Client: The target is the HU family DNA-binding protein HU-nu from Pseudomonas.
Target sequence: MALTKDQLVAGIAEAIDAPKTTARKALEQLGQIVADQLESGAEITLPGIGKLKVAERPARTGRNPSTGAAIEIAAKKAIKFVPAKVLNDLINKGL
Starting binder: MEKRLKRLVKKNTKKAEKLAKKNGREEEVKIYVKEVKKSTEEIIKAGEKYSDLTKLAIVGLELVILKAIASGNAEAVLALFS

The predicted pose of the binder on its target:
């Protein structure tokens, strides 16, 4: 259904004509740059792909999947991906 | 690195255009090819702001997305980020 990390790495390796080890290192280095930018409070735009930013998730009540009991889920910072407009438009085109 | 990135884009866009014709995605692929070329020039222009490995990662991701669009499978890529 969705791409796994290994499938993404394989796709990048084929696209850049390089071994999977090189593609994995490339993806990990991009991930580190994203983490560094977000840690500093910056947003990062990946041209043609989208924007990554930190969003704060408010505290909420959830459910224990094993017991069904209510549990408290603390407020968290989360990474949010905003797809590039061109990608969003392409997905929605034709309807 | 500039030469390599341009070569990779050229090679992969030709493949994607053939795949798009086969899958009836020609218009969608033409739109995203334009975006990939534009973004690649921006990455090249950024110079040493990004390492060569980082440039390969960004362009590689765009080319994976391009192939997914050509195959009619772009929503699977976007699902990773929802």
């Amino acid at each position: 259904m969705a791409l796994t990390k290994d499938q993404l790495v394989a796709g990048i390796a084929e696209a850049i004509d390089a071994p999977k080890t090189t593609a994995r290192k490339a993806l990990e280095q991009l991930g580190q740059i994203v983490a560094d930018q977000l840690e500093s409070g910056a947003e990062i735009t990946l041209p043609g792909i989208g924007k990554l930013k930190v969003a704060e998730r408010p505290a909420r009540t959830g459910r224990n999947p094993s017991t069904g009991a209510a549990i408290e889920i603390a407020a968290k910072k989360a990474i949010k991906f905003v797809p590039a407009k061109v990608l969003n438009d392409l997905i929605n085109k034709g309807l | 690195m500039e030469k390599r990135l341009k070569r990779l884009v050229k090679k992969n866009t030709k493949k994607a255009e053939k795949l798009a014709k086969k899958n009836g995605r020609e218009e969608e692929v033409k739109i995203y090819v334009k975006e990939v070329k534009k973004s690649t020039e921006e990455i090249i222009k950024a110079g040493e702001k990004y390492s060569d490995l980082t440039k390969l990662a960004i362009v590689g991701l765009e080319l994976v997305i391009l192939k997914a669009i050509a195959s009619g499978n772009a929503e699977a890529v976007l699902a990773l980020f929802s």

Consultant: Everything I say about structures and binding is a structure prediction model's output, and no experiment has checked it.

Client: The first mutant is L53F/G60P, with both substitutions in the binder's third helix. Leu53 packs against the target's Lys25, Ala26 and Gln29, while Gly60 only grazes Ile12, Ala15 and Ile16. Would swapping the starting design for this mutant improve our predicted hit?

Consultant: No, the prediction is a setback, so the starting design stays the best. Phe53 keeps all three of Leu53's contacts, and Pro60 now packs on Ile12 and Ile16. But the binder's Ser51 loses its hydrogen bond to Gln29, and Leu56 loses Ile16. Proline tends to disturb a helix, which may be part of the cause, though the two substitutions can't be separated.

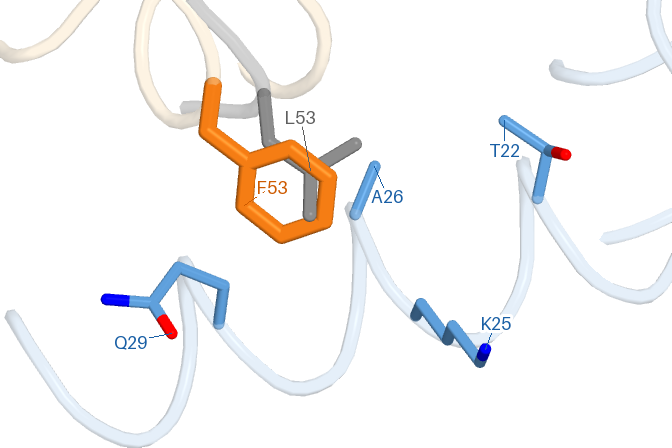
Close-up of L53F, with the old side chain in gray, the new one in orange and the target's Thr22, Lys25, Ala26 and Gln29 in blue. Dashes in these pictures mark polar contacts in a single prediction; some don't hold up in repeat predictions, and the text doesn't count them.

Client: Next is L8I, in the first helix. Leu8 packs on the target's Ile16 and Asp17. Is this mutant expected to bind the target worse?

Consultant: No, about equally, so the best design so far is unchanged. Ile8 still packs on Ile16 but no longer on Asp17. Elsewhere, the binder's Asn12 now packs on Ala15 and its Ile69 on Leu95. Leucine and isoleucine are both nonpolar and the same size, which probably explains the small effect.

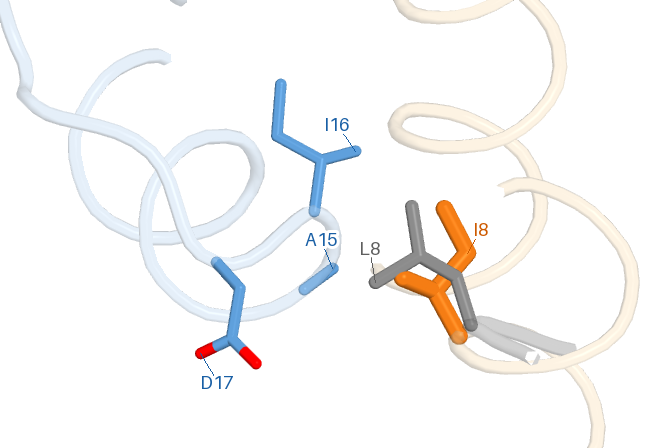
Close-up of L8I beside the target's Ala15, Ile16 and Asp17.

Client: Take V9T/S71E, with Val9 in helix 1 and Ser71 in helix 3. Neither residue has a lasting contact with the target. Which direction is binding predicted to move?

Consultant: No directional change is predicted, and the mutant is not carried forward. Thr9 and Glu71 also make no lasting contact, although Ile69 gains Leu95. Side chains that don't meet the target probably have little direct say in binding.

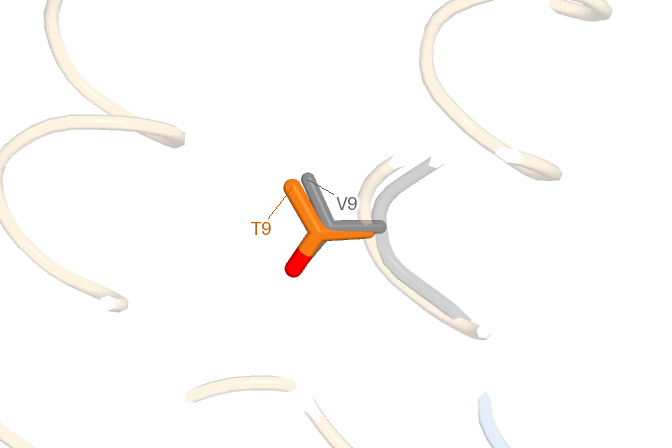
Close-up of V9T, with no target residue near enough to be drawn.

Client: Now F81L, in the fourth helix. The binder's Phe81 packs on the target's own Phe81. Does the substitution bring about stronger predicted binding than that of the best design so far?

Consultant: No; predicted binding matches the reference, which remains in place. Leu81 still packs on the target's Phe81 and adds Leu87. One nonpolar side chain replaces another, so the greasy character of the contact survives the loss of the ring.

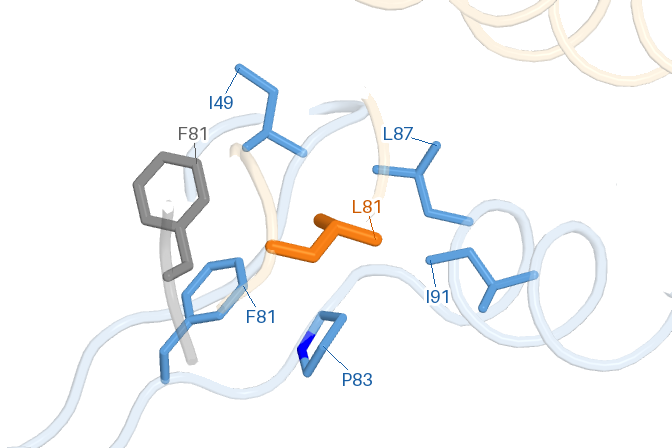
Close-up of F81L, the old binder laid onto the new pose, with the target's Ile49, Phe81, Pro83, Leu87 and Ile91.

Client: What about E27D in helix 2? Glu27 has no steady partner on the target. Is the mutant a poorer predicted binder than the best design so far?

Consultant: No, it is predicted to be an equivalent binder, and the best design so far stands. Asp27 finds no steady partner either. The negative charge is kept on a slightly shorter side chain, so little difference would be expected.

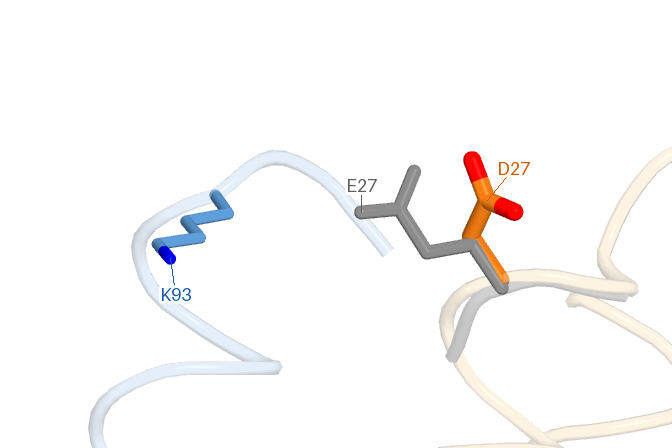
Close-up of E27D near the target's Lys93.

Client: The next mutant is V29A/I58L. Val29, in helix 2, has no steady target contact; Ile58, in helix 3, packs on the target's Leu30. Would swapping to this mutant improve the predicted hit?

Consultant: Yes, an improvement is predicted, and V29A/I58L becomes the best design so far. Leu58 keeps Leu30 and adds Leu46, while the binder's Ile43 now packs on Pro47. Ala29 still touches nothing steadily. The wider nonpolar contact around Leu58 is a plausible reason, but V29A came along with it, so the credit stays shared.

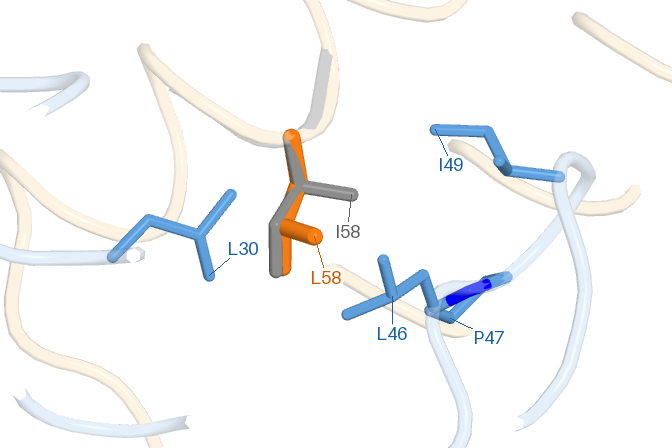
Close-up of I58L with the target's Leu30, Leu46, Pro47 and Ile49.

Client: Building on that design, consider K11Y in helix 1. Lys11 forms a salt bridge with the target's Asp17. Is the mutant expected to bind worse?

Consultant: No, about equally, and the best design so far is kept. Tyr11 has no steady contact, and Leu8 also loses Asp17. However, the binder's Lys15 picks up a salt bridge with Glu14. That new charge pairing may make up for the lost one.

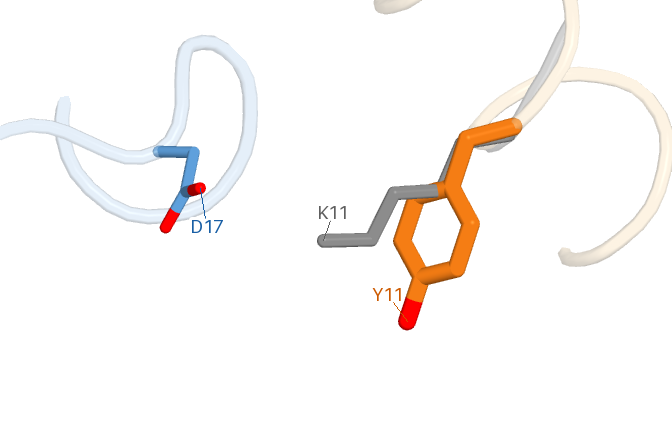
Close-up of K11Y beside the target's Asp17.

Client: Then G60N/E62R, both in helix 3. Gly60 sits lightly against the target's Ile12, Ala15 and Ile16, and Glu62 lightly against Pro47, Gly48 and Ile49. In which direction does predicted binding move?

Consultant: Sharply downward: binding is predicted to deteriorate by a large margin, and the mutant is dropped. The model gives no trustworthy placement for it, so there are no new contacts to interpret. Asparagine puts a bulkier, polar side chain where glycine had none, and arginine reverses a charge. Either could hurt, and this mutant can't say which does.

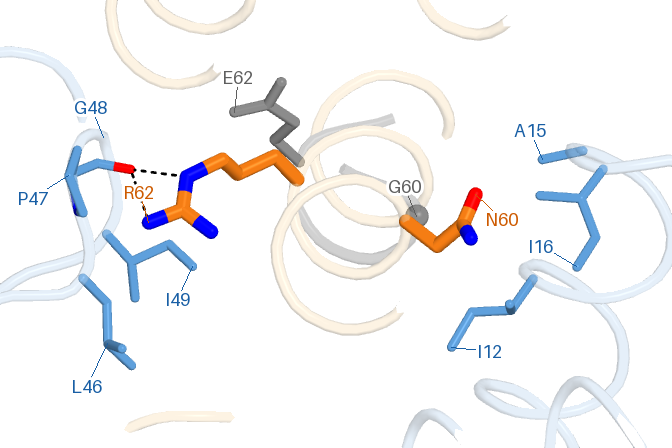
Close-up of G60N and E62R with the target's Ile12, Ala15, Ile16, Leu46, Pro47, Gly48 and Ile49.

Client: Next, I65W in helix 3. Ile65 packs on the target's Ile49 and Leu87. Does tryptophan bring about stronger predicted binding?

Consultant: No, binding is predicted to weaken, so Ile65 stays. Trp65 packs on the same two residues, so the list of contacts doesn't explain the loss. Tryptophan's much greater bulk may simply fit poorly there.

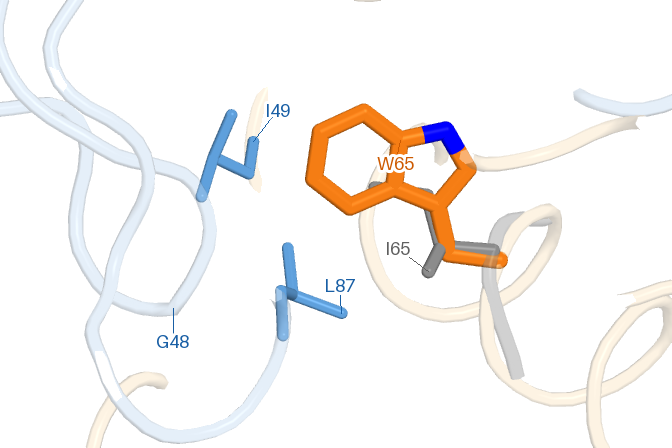
Close-up of I65W with the target's Gly48, Ile49 and Leu87.

Client: L8I returns, now paired with L63N. Leu8 packs on the target's Ile16 and Asp17; Leu63, in helix 3, packs on Ala15. Is L8I/L63N a poorer predicted binder than the best design so far?

Consultant: Yes, a poorer binder by prediction, and it is set aside. Ile8 keeps only Ile16, and Asn63 still packs on Ala15. The binder's Val64 gains the target's Leu8, but Thr54 loses its hydrogen bond to Gln29. L8I alone made little difference in the starting design, so suspicion falls on L63N, which puts a polar side chain against a nonpolar one.

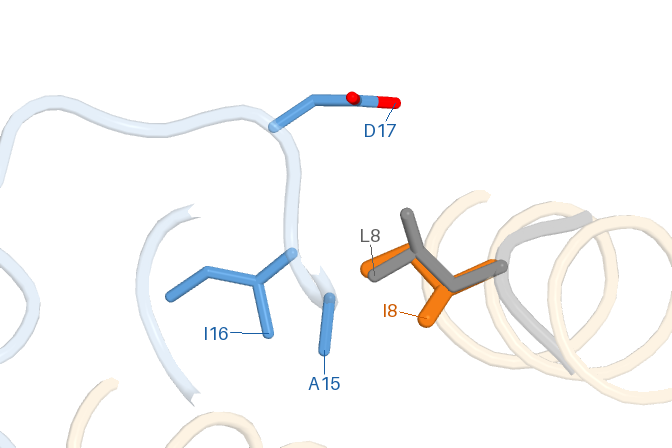
Close-up of L8I, from the L8I/L63N mutant, with the target's Ala15, Ile16 and Asp17.

Client: Now L5I/E28G. Leu5, in helix 1, has no steady target contact; Glu28, in helix 2, packs on the target's Leu90. Would swapping to this mutant improve the predicted hit?

Consultant: Yes, the prediction is an improvement, and these two substitutions join V29A and I58L in the best design so far. Gly28 only skims Leu90 and Leu95, but the neighboring Glu27 now packs on Leu95. Taking a charged side chain off nonpolar Leu90 may help, though L5I can't be ruled out as a contributor.

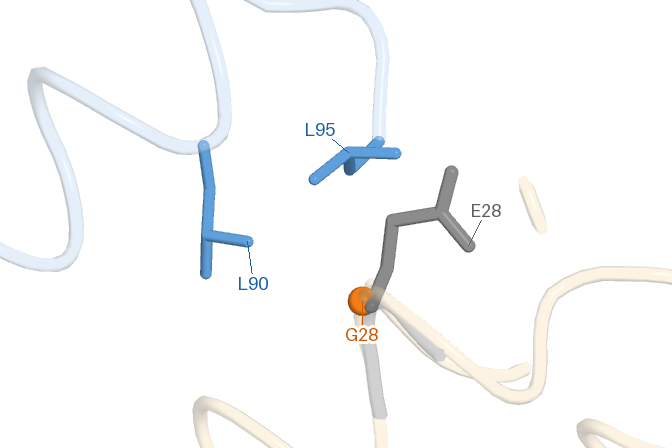
Close-up of E28G with the target's Leu90 and Leu95.

Client: From that design, consider L8I/I31P. Leu8 again packs on the target's Ile16 and Asp17, and Ile31, in helix 2, packs on Leu90. Is this mutant expected to bind worse?

Consultant: Yes, worse by prediction, so the best design so far holds. Ile8 keeps Ile16 alone, and Pro31 comes only loosely near Val86. Several binder contacts nearby also go: Arg25's hydrogen bond to the backbone of Gly94, Glu27's packing on Leu95 and Tyr32's on Leu90. Proline's tendency to disrupt helices would fit this spread of losses.

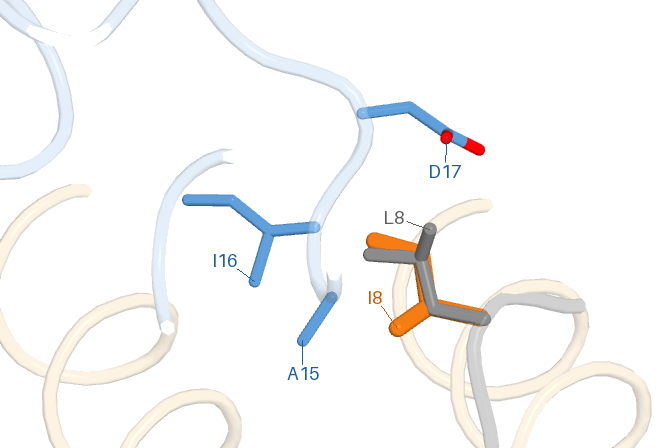
Close-up of L8I, from the L8I/I31P mutant, with the target's Ala15, Ile16 and Asp17.

Client: What of V77Q/A79P in helix 4? Val77 has no steady target contact, and Ala79 only brushes the target's Ala2. Indicate the predicted direction of change.

Consultant: Downward: binding is predicted to deteriorate, and the mutant isn't adopted. Gln77 and Pro79 have no steady contacts. The binder's Ile65 loses Leu87, Leu78 loses Ile91, and Phe81 loses the target's Phe81; Ile69 gains Leu90. A proline disturbing the helix is again a reasonable suspect, but V77Q was changed too.

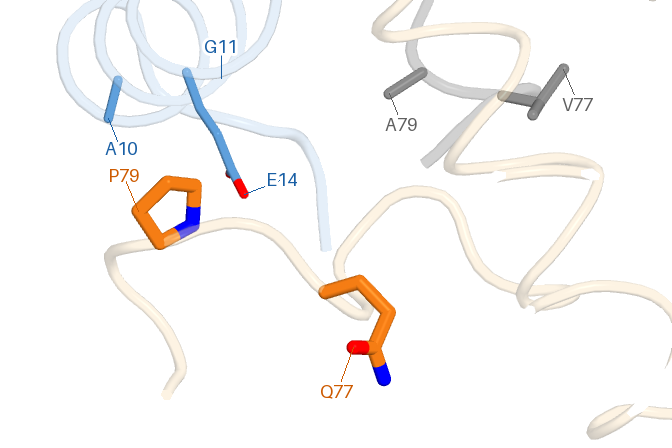
Close-up of V77Q and A79P, the old binder laid onto the new pose, with the target's Ala10, Gly11 and Glu14.

Client: Next comes Y32F/A57F. Tyr32, in helix 2, hydrogen-bonds to the backbone of the target's Gly48 and packs on Val86, Leu87 and Leu90. Ala57, in helix 3, packs on Ala26 and Leu30. Does this mutant bring about stronger predicted binding?

Consultant: No, binding is predicted to weaken greatly, and both original residues stay. Phe32 keeps the packing but, having no hydroxyl, loses the hydrogen bond. Phe57 reaches Ile12, Ala26, Leu27 and Leu30, and the binder's Tyr50 gains a hydrogen bond to the backbone of Thr45. Against that, Leu61 loses Leu8 and Ile65 loses Ile49. The bulky ring in alanine's place may have displaced these neighbors, but the two substitutions' shares are unknown.

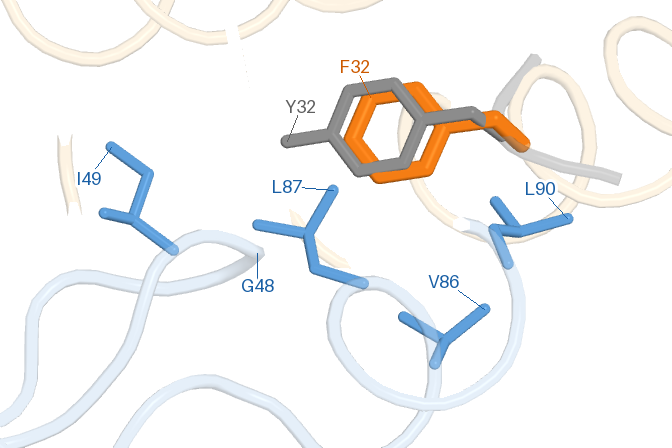
Close-up of Y32F with the target's Gly48, Ile49, Val86, Leu87 and Leu90.

Client: Then L80N in helix 4, where Leu80 has no steady target contact. Is the mutant a poorer predicted binder?

Consultant: No, an equivalent binder by prediction, and the best design so far doesn't change. Asn80 comes only lightly near the target's Ala2 and Leu3. With so little contact before or after, a small effect is unsurprising.

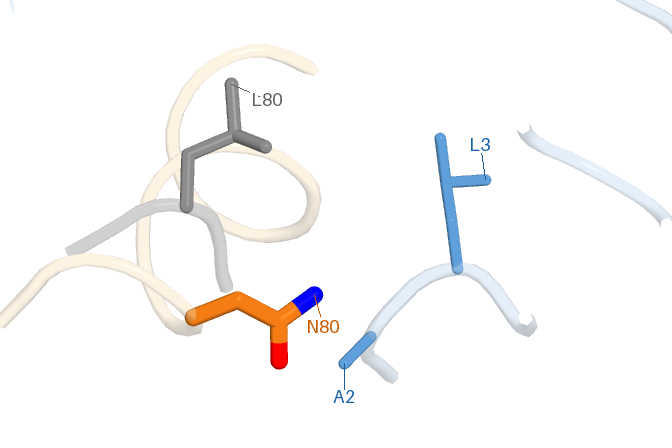
Close-up of L80N with the target's Ala2 and Leu3.

Client: Consider L8I/E35N. Leu8 packs on the target's Ile16 and Asp17, and Glu35, in helix 2, packs on Gly48 and Val86. Would swapping to this mutant improve the predicted hit?

Consultant: No, a setback is predicted, and it is not carried forward. Ile8 again loses Asp17. Asn35 still packs on Val86 and gains a hydrogen bond to the backbone of Gly48, while Glu62 gains Ile49. Those gains sit oddly with the outcome, and the contacts offer no clear explanation.

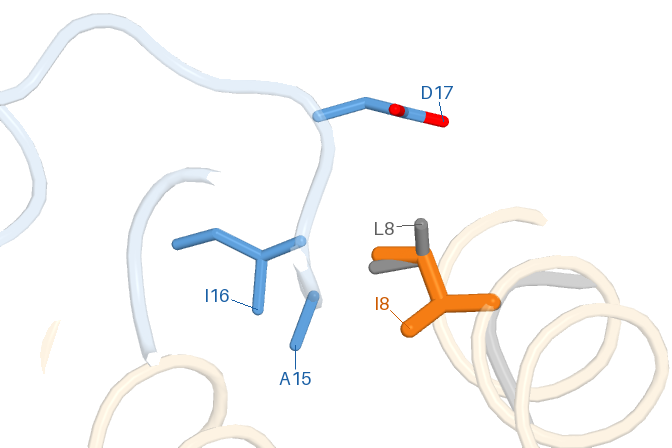
Close-up of L8I, from the L8I/E35N mutant, with the target's Ala15, Ile16 and Asp17.

Client: Now K11A/T54V. Lys11 holds its salt bridge with the target's Asp17; Thr54, in helix 3, hydrogen-bonds to Gln29 and packs on Ile33. Is this mutant expected to bind worse?

Consultant: Yes, worse by prediction, so Lys11 and Thr54 remain. Ala11 has no steady contact, and Leu8 loses Asp17. Val54 packs on Gln29, Leu30 and Ile33 but can't make the side-chain hydrogen bond. Losing a charge pair and a polar link together may outweigh the extra packing, and no compensating salt bridge appears this time.

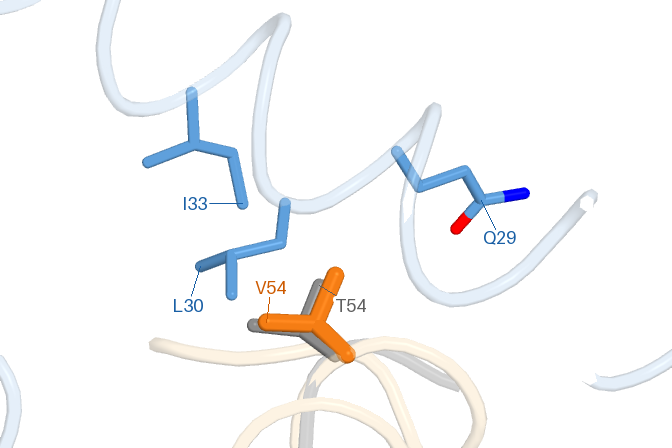
Close-up of T54V with the target's Gln29, Leu30 and Ile33.

Client: F81L comes back alongside R4Y. Arg4, in helix 1, hydrogen-bonds to the backbone of the target's Ile16, and the binder's Phe81 packs on the target's Phe81. In which direction is binding predicted to move?

Consultant: Downward: deterioration is predicted, and the best design so far survives. Tyr4 keeps the hydrogen bond to Ile16, and Leu81 packs on Phe81, Pro83, Leu87 and Ile91. So the contacts don't account for the loss. F81L alone was neutral in the starting design, which hints that losing Arg4's positive charge matters, but the background has changed since.

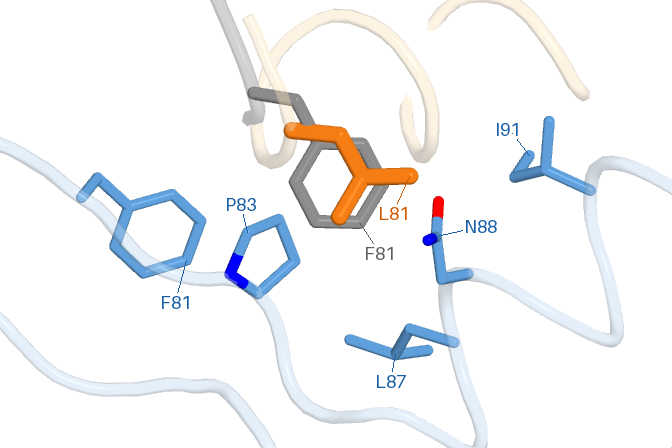
Close-up of F81L, from the R4Y/F81L mutant, with the target's Phe81, Pro83, Leu87, Asn88 and Ile91.

Client: I65T revisits helix 3, where Ile65 packs on the target's Ile49 and Leu87. Does threonine bring about stronger predicted binding than that of the best design so far?

Consultant: Yes, stronger binding is predicted, and I65T is carried forward. Thr65 keeps Leu87 but gives up Ile49, and Tyr32 loses Leu87. In return, the binder's Tyr50 packs on Ile33, and Ala76 packs on Leu3 and forms a backbone-to-backbone hydrogen bond with it. A smaller side chain may let the helices settle closer, which would also fit tryptophan's poor showing here.

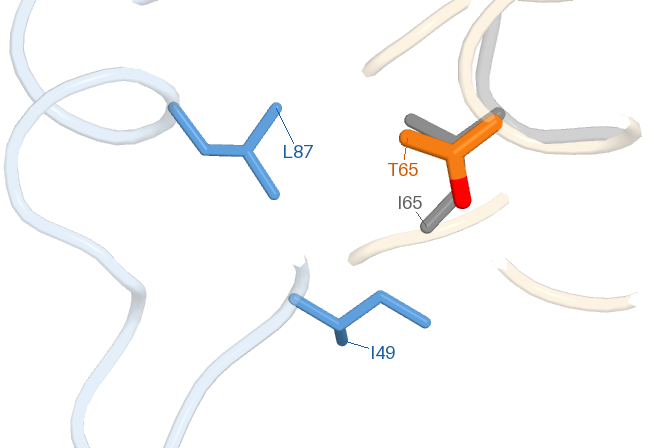
Close-up of I65T with the target's Ile49 and Leu87.

Client: Which design finishes as the overall best?

Consultant: The I65T mutant, which also carries L5I, E28G, V29A and I58L. It is predicted to bind far better than the starting design.
Final binder: MEKRIKRLVKKNTKKAEKLAKKNGREEGAKIYVKEVKKSTEEIIKAGEKYSDLTKLALVGLELVTLKAIASGNAEAVLALFS

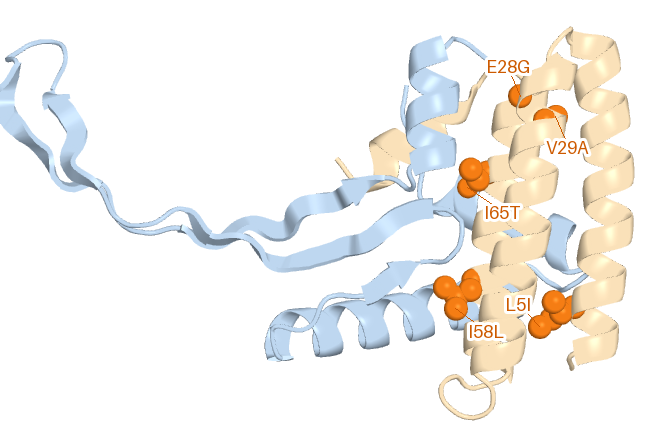
The whole final complex, with the target in pale blue, the binder in pale orange and the side chains that differ from the start as orange spheres.

Client: So what does this target want from a binder?

Consultant: The predictions favor a nonpolar core framed by a few polar anchors. In helix 3, Leu53, Ala57, Leu58, Leu61, Leu63 and Val64 cover the target's greasy surface, from Leu8 and Ile12 to Leu30 and Leu46. Keep these nonpolar, and keep position 57 small: the mutant with phenylalanine there fell far, though Y32F came with it. Position 65 has the clearest lesson, since both substitutions were tried alone: threonine is favored over isoleucine, and tryptophan is disfavored.

Around that core, Arg4 and Tyr32 reach the backbone of Ile16 and Gly48, Thr54 bonds to Gln29, and Lys11 and Lys67 pair with the acidic Asp17 and Glu14. Mutants that altered Arg4, Tyr32 or Thr54 all lost ground, but always with a second substitution. Lys11 looks replaceable if another lysine can take over its role.

Some positions are tolerant. Leucine or isoleucine serves at 8, and position 81 accepts leucine for phenylalanine, at least in the starting design. Position 28 seems better without its charged side chain, with the caveat that L5I changed alongside it.

What to avoid is proline inside the helices: all three mutants containing one were predicted to be worse, each with a partner substitution. Be wary, too, of polar or charged replacements around Gly60, Glu62 and Leu63. And don't judge by contacts alone, because several mutants kept or gained them and still fell behind.